Shaping a minibinder against a DUF2958 domain-containing protein

A surface that mixes oily side chains with charged ones asks two things of a binder. Nonpolar groups must be covered closely enough to exclude water, while any charge or backbone group that loses its water needs a new partner. The site considered here, on a DUF2958 domain-containing protein from Sphingobium, poses this problem across strands, loops and helices.

The target sequence is MDYTEVIRPADLALLEANWTEQLKVKGTNGEMDLTPVVKIFSPIGSATILVTEKDPDSGLSFGIVDLGFGSPEMGYLDLEEVLSVKLPGGLRMEQDLYWKADKTLSQYASEARRLQHLRA

The 69-residue starting binder is MKIKTKKEAIKFAKEKKEQGFILFFVSEFDDDDDDDKKIKQLIFFKDNQLLRIRRTNNGDYEAKLYELQ

Structure prediction before any mutation:
């Protein structure tokens, strides 16, 4: 899959750099609370996903997912599968190209648990 | 649908994987030392459907099927 069909190349590079740096400290007190790099959304419905890091080899990613079920949570996601979802009318998940994070991932998650909705 | 035990939830998830549901999202409890209690939520996709299996506050599991619009 060519992730650059959806995600800006510079953002993709940052996601991969974030994964590489996080891997150095994973499982330690040094784990980073990264600021999300990209917002991926459904052009129909209410699905919103924020991603902080992506494995350059496998595409395994980490972020927060709100699919409209009132239960936004941080977790691991298969980014290739997310971007491959076929929506009605031939639509696909998209990057919000002008979005910029104003919180760290844990701050987004804390707010989302309180609101039962991811505001981004 | 309510599922009483983790063993039954795993069996249900395996049956759905055999039916072609693909696991695409996993959330885990941070402080859980036991692999059986580590998983908080699984989300699967097939066709136009999402399947969510999650551990409730009571220690039971809940499975819900959703249609993508």
């Amino acid at each position: 899959m060519d992730y650059t069909e959806v995600i800006r190349p510079a953002d993709l590079a940052l996601l991969e750099a974030n994964w590489t740096e996080q891997l150095k400290v994973k499982g330690t007190n040094g784990e980073m609370d990264l600021t999300p790099v990209v917002k991926i959304f459904s052009p129909i419905g209410s699905a919103t996903i924020l991603v902080t890091e992506k494995d350059p080899d496998s595409g395994l990613s980490f972020g927060i997912v709100d699919l409209g079920f009132g239960s936004p949570e941080m977790g691991y996601l298969d980014l290739e599968e997310v971007l491959s979802v076929k929506l009605p009318g031939g639509l696909r998940m998209e990057q919000d190209l002008y979005w910029k994070a104003d919180k760290t991932l844990s701050q987004y998650a804390s707010e989302a648990r309180r609101l039962q909705h991811l505001r981004a | 649908m309510k599922i009483k035990t983790k063993k039954e939830a795993i069996k249900f998830a395996k049956e759905k994987k055999e039916q072609g549901f693909i696991l695409f999202f996993v959330s885990e409890f941070d402080d859980d030392d036991d692999d059986d209690k580590k998983i908080k939520q699984l989300i699967f996709f097939k066709d136009n459907q999402l399947l969510r299996i999650r551990r409730t506050n009571n220690g039971d599991y809940e499975a819900k099927l959703y249609e993508l619009q």

Everything concluded here about binding comes from computed structures, with nothing measured. Each design makes one or more swaps in the parent sequence, the best binder so far, and is compared with it. At the outset, the models cannot place the binder reliably on the target.

The first design combines S27W, in the binder's second strand, with K40V, in its third, and is predicted to be harmful. A small hydroxyl gives way to a bulky indole and a positive charge to a short nonpolar branch. The binder's placement stays uncertain, so contacts cannot explain the loss.

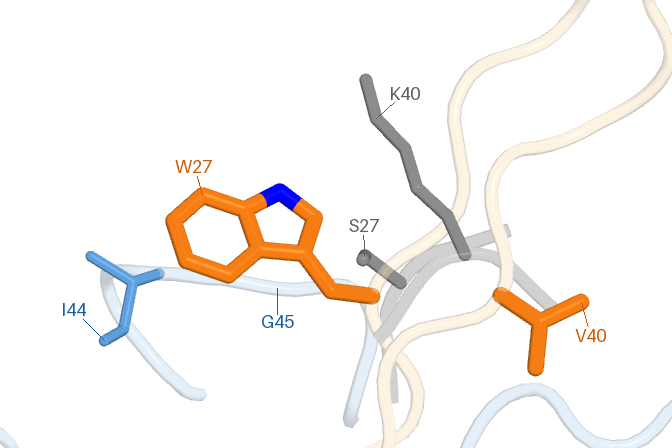
S27W and K40V are shown near target I44 and G45, with the old binder laid onto the new pose, old side chains in gray, new ones in orange and target residues in blue. Only one of the repeated predictions is pictured each time, with dashes for its possible hydrogen bonds; the description keeps to bonds found in a majority of the models.

K40Y together with L50F, in the fourth strand, is predicted to be harmless. The new phenylalanine rests against target L67 and F69, a chemically suitable pairing of nonpolar groups, while the tyrosine finds no lasting partner. That contact brings no overall advantage, and the parent sequence stays.

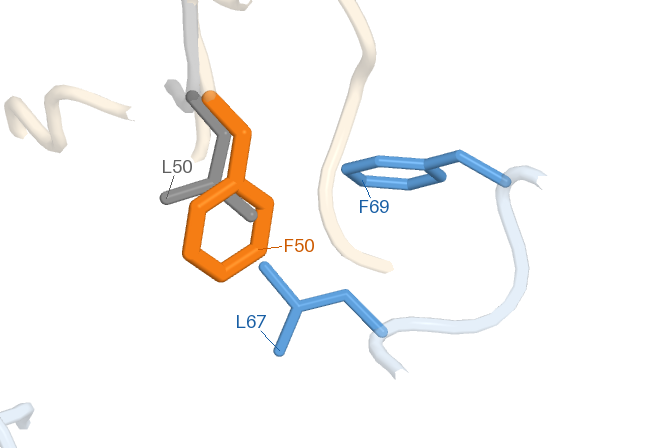
L50F is shown with target L67 and F69.

Two swaps in the second strand, I22M and V26S, are also predicted to be harmless. One makes a nonpolar side chain more flexible and the other introduces a hydroxyl, but the binder still has no settled position. Neither is kept.

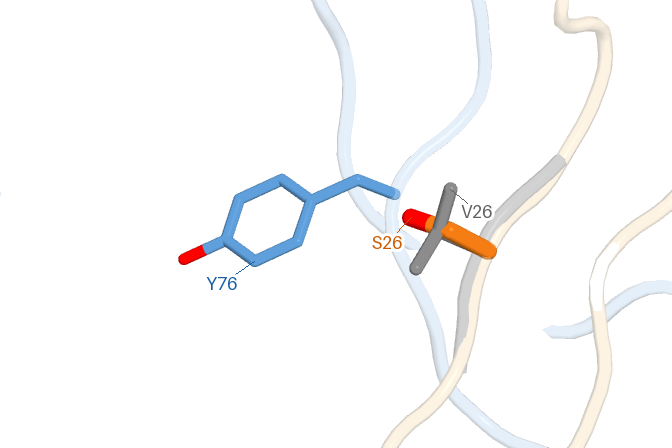
V26S is shown with target Y76.

On its own, K40R is predicted to be harmless. Arginine keeps the positive charge but spreads it over a flat guanidinium group, which lies against target E73 and forms a salt bridge with it. The charges match, yet the design is no better overall and is set aside.

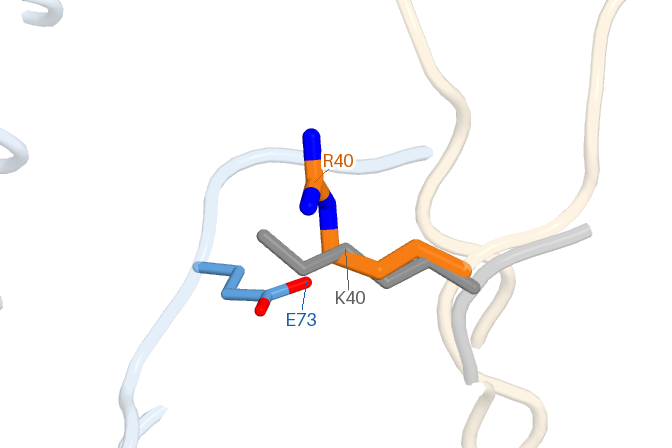
K40R is shown with target E73.

The combination of F25L, S27R and R52M is predicted to be harmful. The second strand loses an aromatic ring and gains a charge, while the fourth trades a charge for a nonpolar chain. No dependable placement emerges, and the loss cannot be assigned to any one swap.

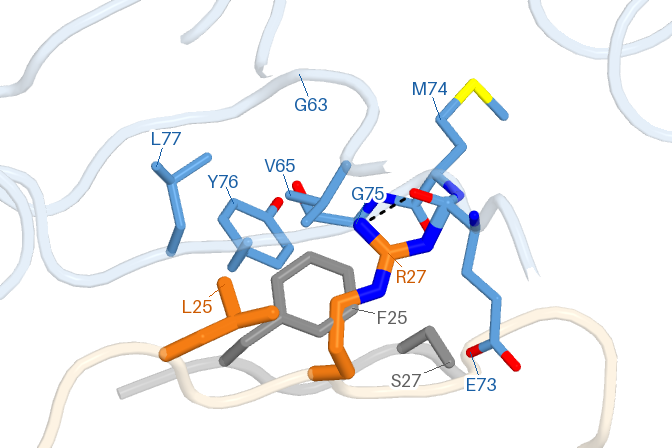
F25L and S27R are shown with target G63, V65 and E73 through L77.

Pairing F25M with Q69S, at the binder's C-terminus, is predicted to be harmful. Methionine preserves the nonpolar character of position 25 without its rigid, flat face, and serine shortens a polar tail residue. The models offer no trustworthy contacts to account for the result.

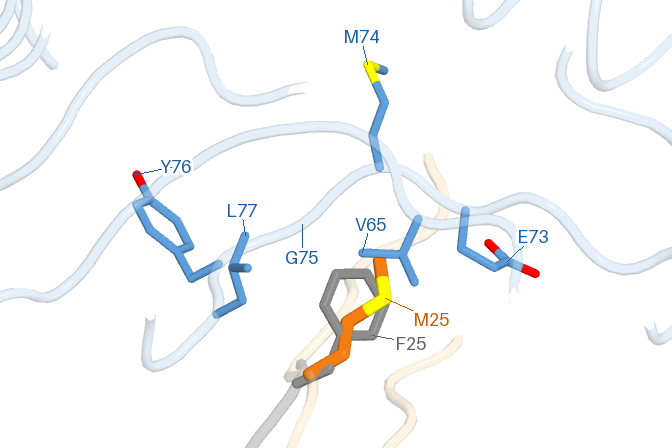
F25M is shown with target V65 and E73 through L77.

The next design joins F25L to S27W and is likewise predicted to be harmful. In effect it moves aromatic bulk two places along the second strand, onto what should be the same face of the sheet. How the binder would sit remains unresolved.

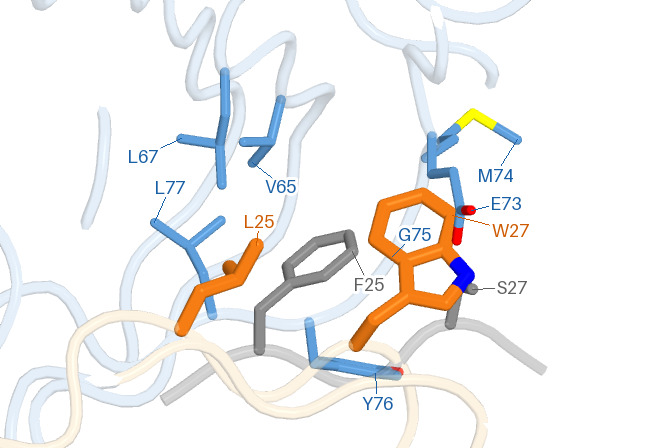
F25L and S27W are shown with target V65, L67 and E73 through L77.

V26L with Y66F, in the fifth strand, is predicted to be harmless. Both swaps are conservative, one adding a carbon and the other removing a hydroxyl. They leave the binder without a defined docking position, and the parent sequence is retained.

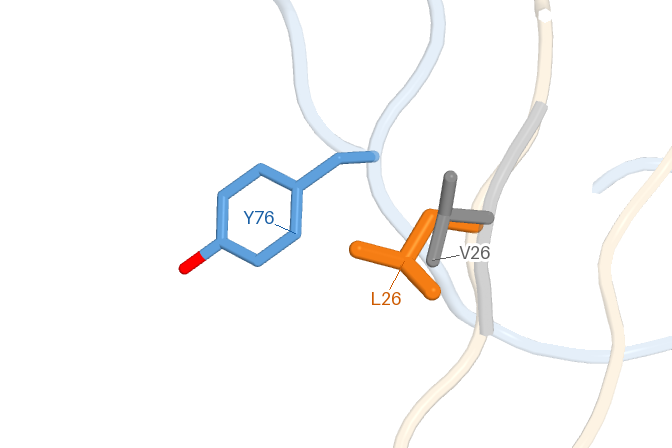
V26L is shown with target Y76.

A design carrying F25V and F45K is predicted to be harmful. It strips aromatic rings from the second and third strands and puts a charge in place of one. Losing nonpolar surface could hurt either folding or binding, but the uncertain placement cannot distinguish them.

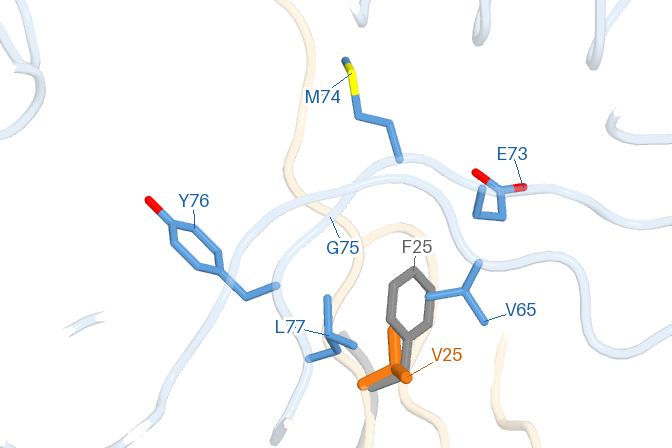
F25V is shown with target V65 and E73 through L77.

F25L, accompanied by L68V and Q69L in the binder's tail, is predicted to be harmful, again without a reliable pose. Every design so far that replaces F25 has lost ground. This suggests that the ring matters, although other swaps have always come with it.

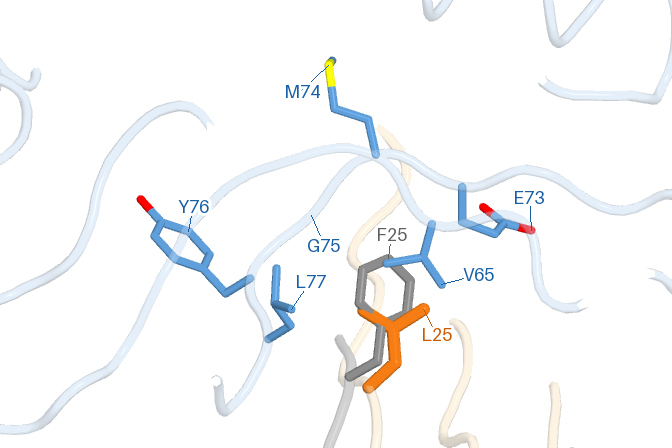
F25L is shown with target V65 and E73 through L77.

Combining K40R with R52I is predicted to be very helpful, and this design becomes the parent sequence. The binder now has a defined pose. Its R40 forms the salt bridge with target E73, despite lying near the like charge of target R113, and its I52 rests against target F69. Isoleucine plausibly suits that ring better than arginine, whose charge is costly to bury, and its branched shape favors a strand. Since K40R alone made no difference, R52I appears to supply what was missing, though it may need R40 beside it.

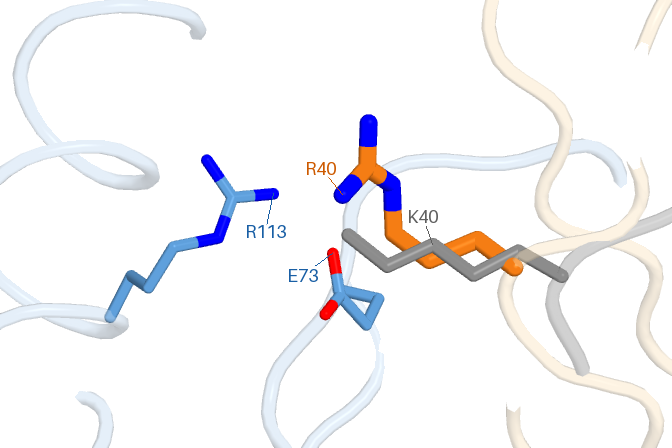
K40R is shown with target E73 and R113.

On this new parent sequence, V26E with R54K, in the fourth strand, is predicted to be harmful. Position 26 keeps its backbone hydrogen bond to target Y76, and K54 hydrogen-bonds to target S71, which the arginine only grazed. Binder E28 also gains contact with target F62 and a backbone bond to target M74. However, binder F25 loses touch with target L77, and the hydrogen bonds from binder S27 to the target's M74 backbone and from binder Q41 to target S71 disappear. These losses may outweigh the gains, and the pair is dropped.

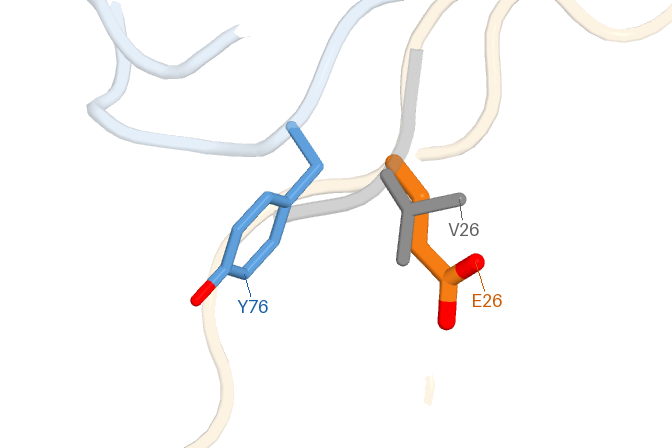
V26E is shown with target Y76.

The trio F24K, S27G and Y66V is predicted to be very harmful. In the parent sequence, binder F24 covers target V82 and makes a backbone hydrogen bond with target D78, binder S27 bonds to the backbone of target M74, and binder Y66 leans on target F69. After the swaps, the pose itself is no longer reliable. A charge in a nonpolar seat, a flexible glycine in a strand and a missing ring could each contribute.

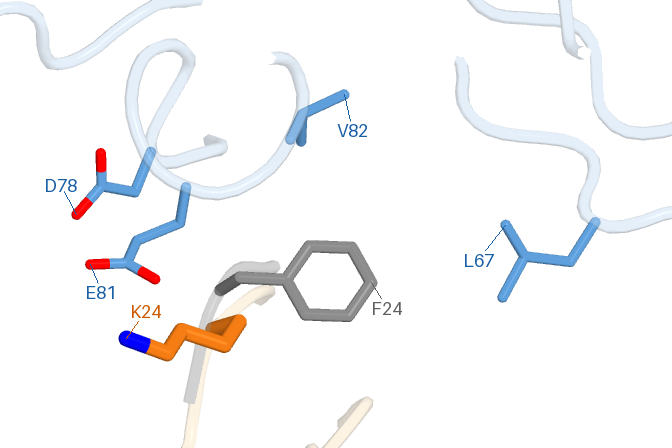
F24K is shown with target L67, D78, E81 and V82.

L50A with the loop swap N57G is predicted to be helpful, and both pass into the parent sequence. Leucine 50 lay against target L67 and F69, whereas alanine only brushes L67. Meanwhile binder F24 gains contact with target V65 and L77, so the smaller residue may let the sheet settle differently. Position 57 makes no consistent target contact before or after, though glycine might ease the loop's turn. The two effects cannot be separated.

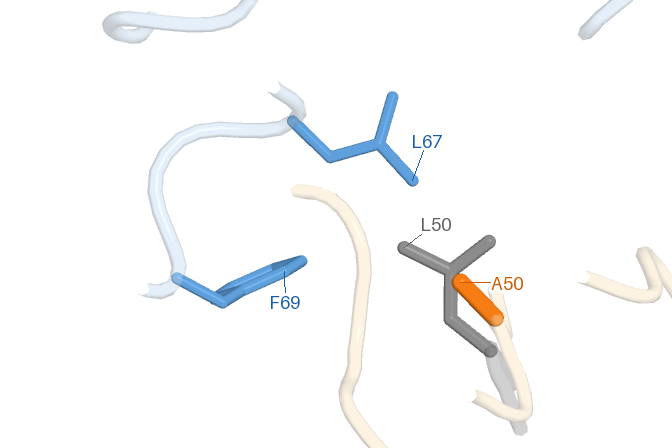
L50A is shown with target L67 and F69.

V26E and R54K return with K6H, in the first helix, and the set is predicted to be helpful. All three are carried forward. Position 6 has no lasting contact with the target as either residue, position 26 keeps its backbone bond to target Y76, and K54 only skims target G70 and S71. Binder Q41 again loses its bond to target S71, so the contacts do not explain the gain. The reversal from the earlier outcome could reflect K6H, the inherited L50A and N57G, or both.

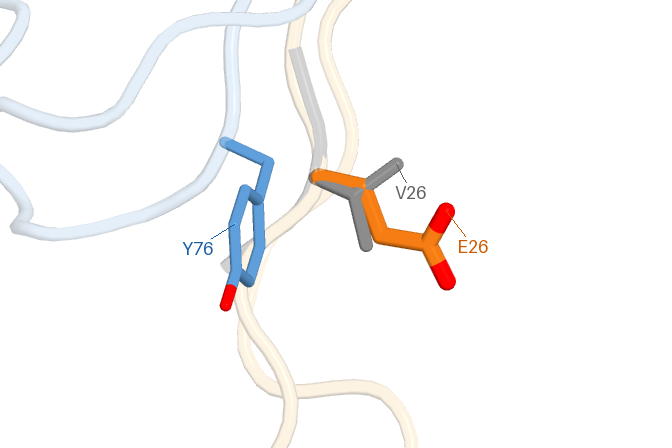
V26E is shown with target Y76.

F25M with E67D, in the fifth strand, is predicted to be harmful, and the parent sequence stands. Binder F25 spreads across target V65 and the stretch from E73 to L77. Methionine still reaches V65, E73, M74 and L77 but gives up G75 and Y76. A flat ring probably covers the backbone exposed at glycine better than a thin chain does. Binder position 67 stays at the fringe of target F69 with either acid, and a new hydrogen bond from binder S27 to target E73 does not rescue the design.

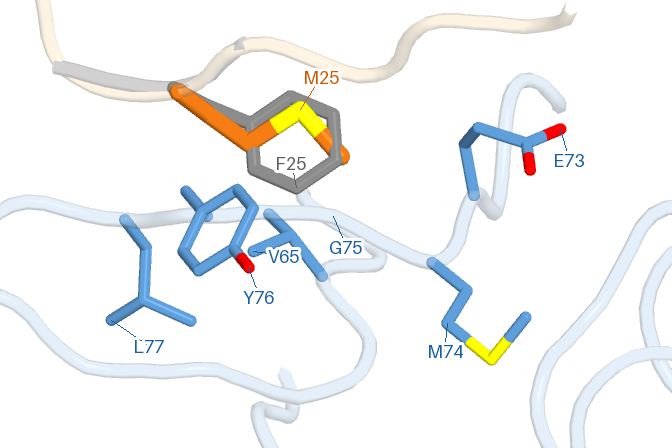
F25M is shown with target V65 and E73 through L77.

The single swap I43G, in the third strand, is predicted to be helpful and is kept. Isoleucine pressed against target L67, while glycine makes no persistent contact. Removing a nonpolar contact and putting glycine in a strand would usually be costly, so the lost contact offers no direct explanation. One possibility is that the isoleucine crowded L67 and hindered the fit of neighboring side chains.

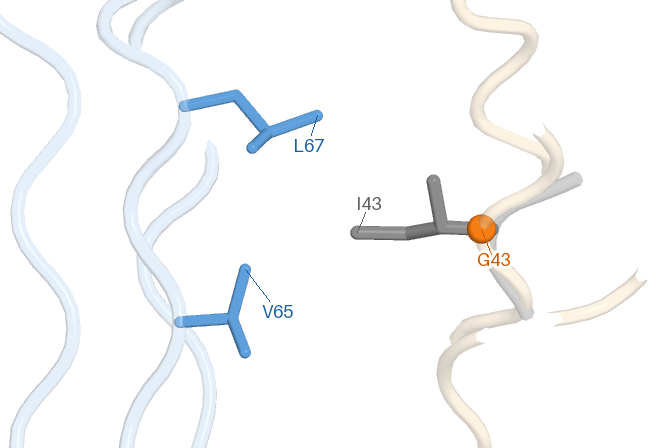
I43G is shown with target V65 and L67.

This last design is the best overall. It is predicted to be far better than the start, with a confidently modelled interface, and it carries K6H, V26E, K40R, I43G, L50A, R52I, R54K and N57G.

Its sequence is MKIKTHKEAIKFAKEKKEQGFILFFESEFDDDDDDDKKIRQLGFFKDNQALIIKRTGNGDYEAKLYELQ

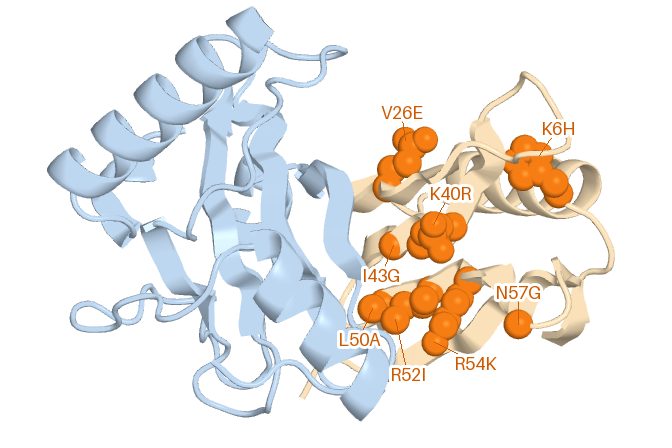
The whole final complex is shown with the target in pale blue, the binder in pale orange and the side chains that differ from the start as orange spheres.

The predictions favor a binder that lays its second strand along the target's strand at E73 to D78. Binder F24 and E26 make backbone hydrogen bonds with target D78 and Y76, and the small polar S27 bonds to the backbone of target M74. Aromatic rings appear best suited to cover this pairing, with binder F25 lying across target V65 and E73 to L77, and binder F24 meeting target V65, L67 and V82. Binder I22 extends the contact to target E81.

Around that strand, the models favor nonpolar side chains against the target's nonpolar loop residues, with binder I52 and Y66 at target F69 and binder F45 at target L67 and V85. Polar residues complete the interface. Binder K54 and Q41 both hydrogen-bond to target S71 in the final model, Q41 through the target's backbone. Binder R40 lies against target E73, although their salt bridge is no longer evident and target R113 remains close.

The predictions argue against replacing the rings at binder positions 24 and 25, putting bulk or glycine at 27, or keeping arginine at 52, with the caution that this evidence comes from combined swaps. They also discourage filling every space near target L67, where the preferred design has only glycine at binder position 43 and alanine at 50.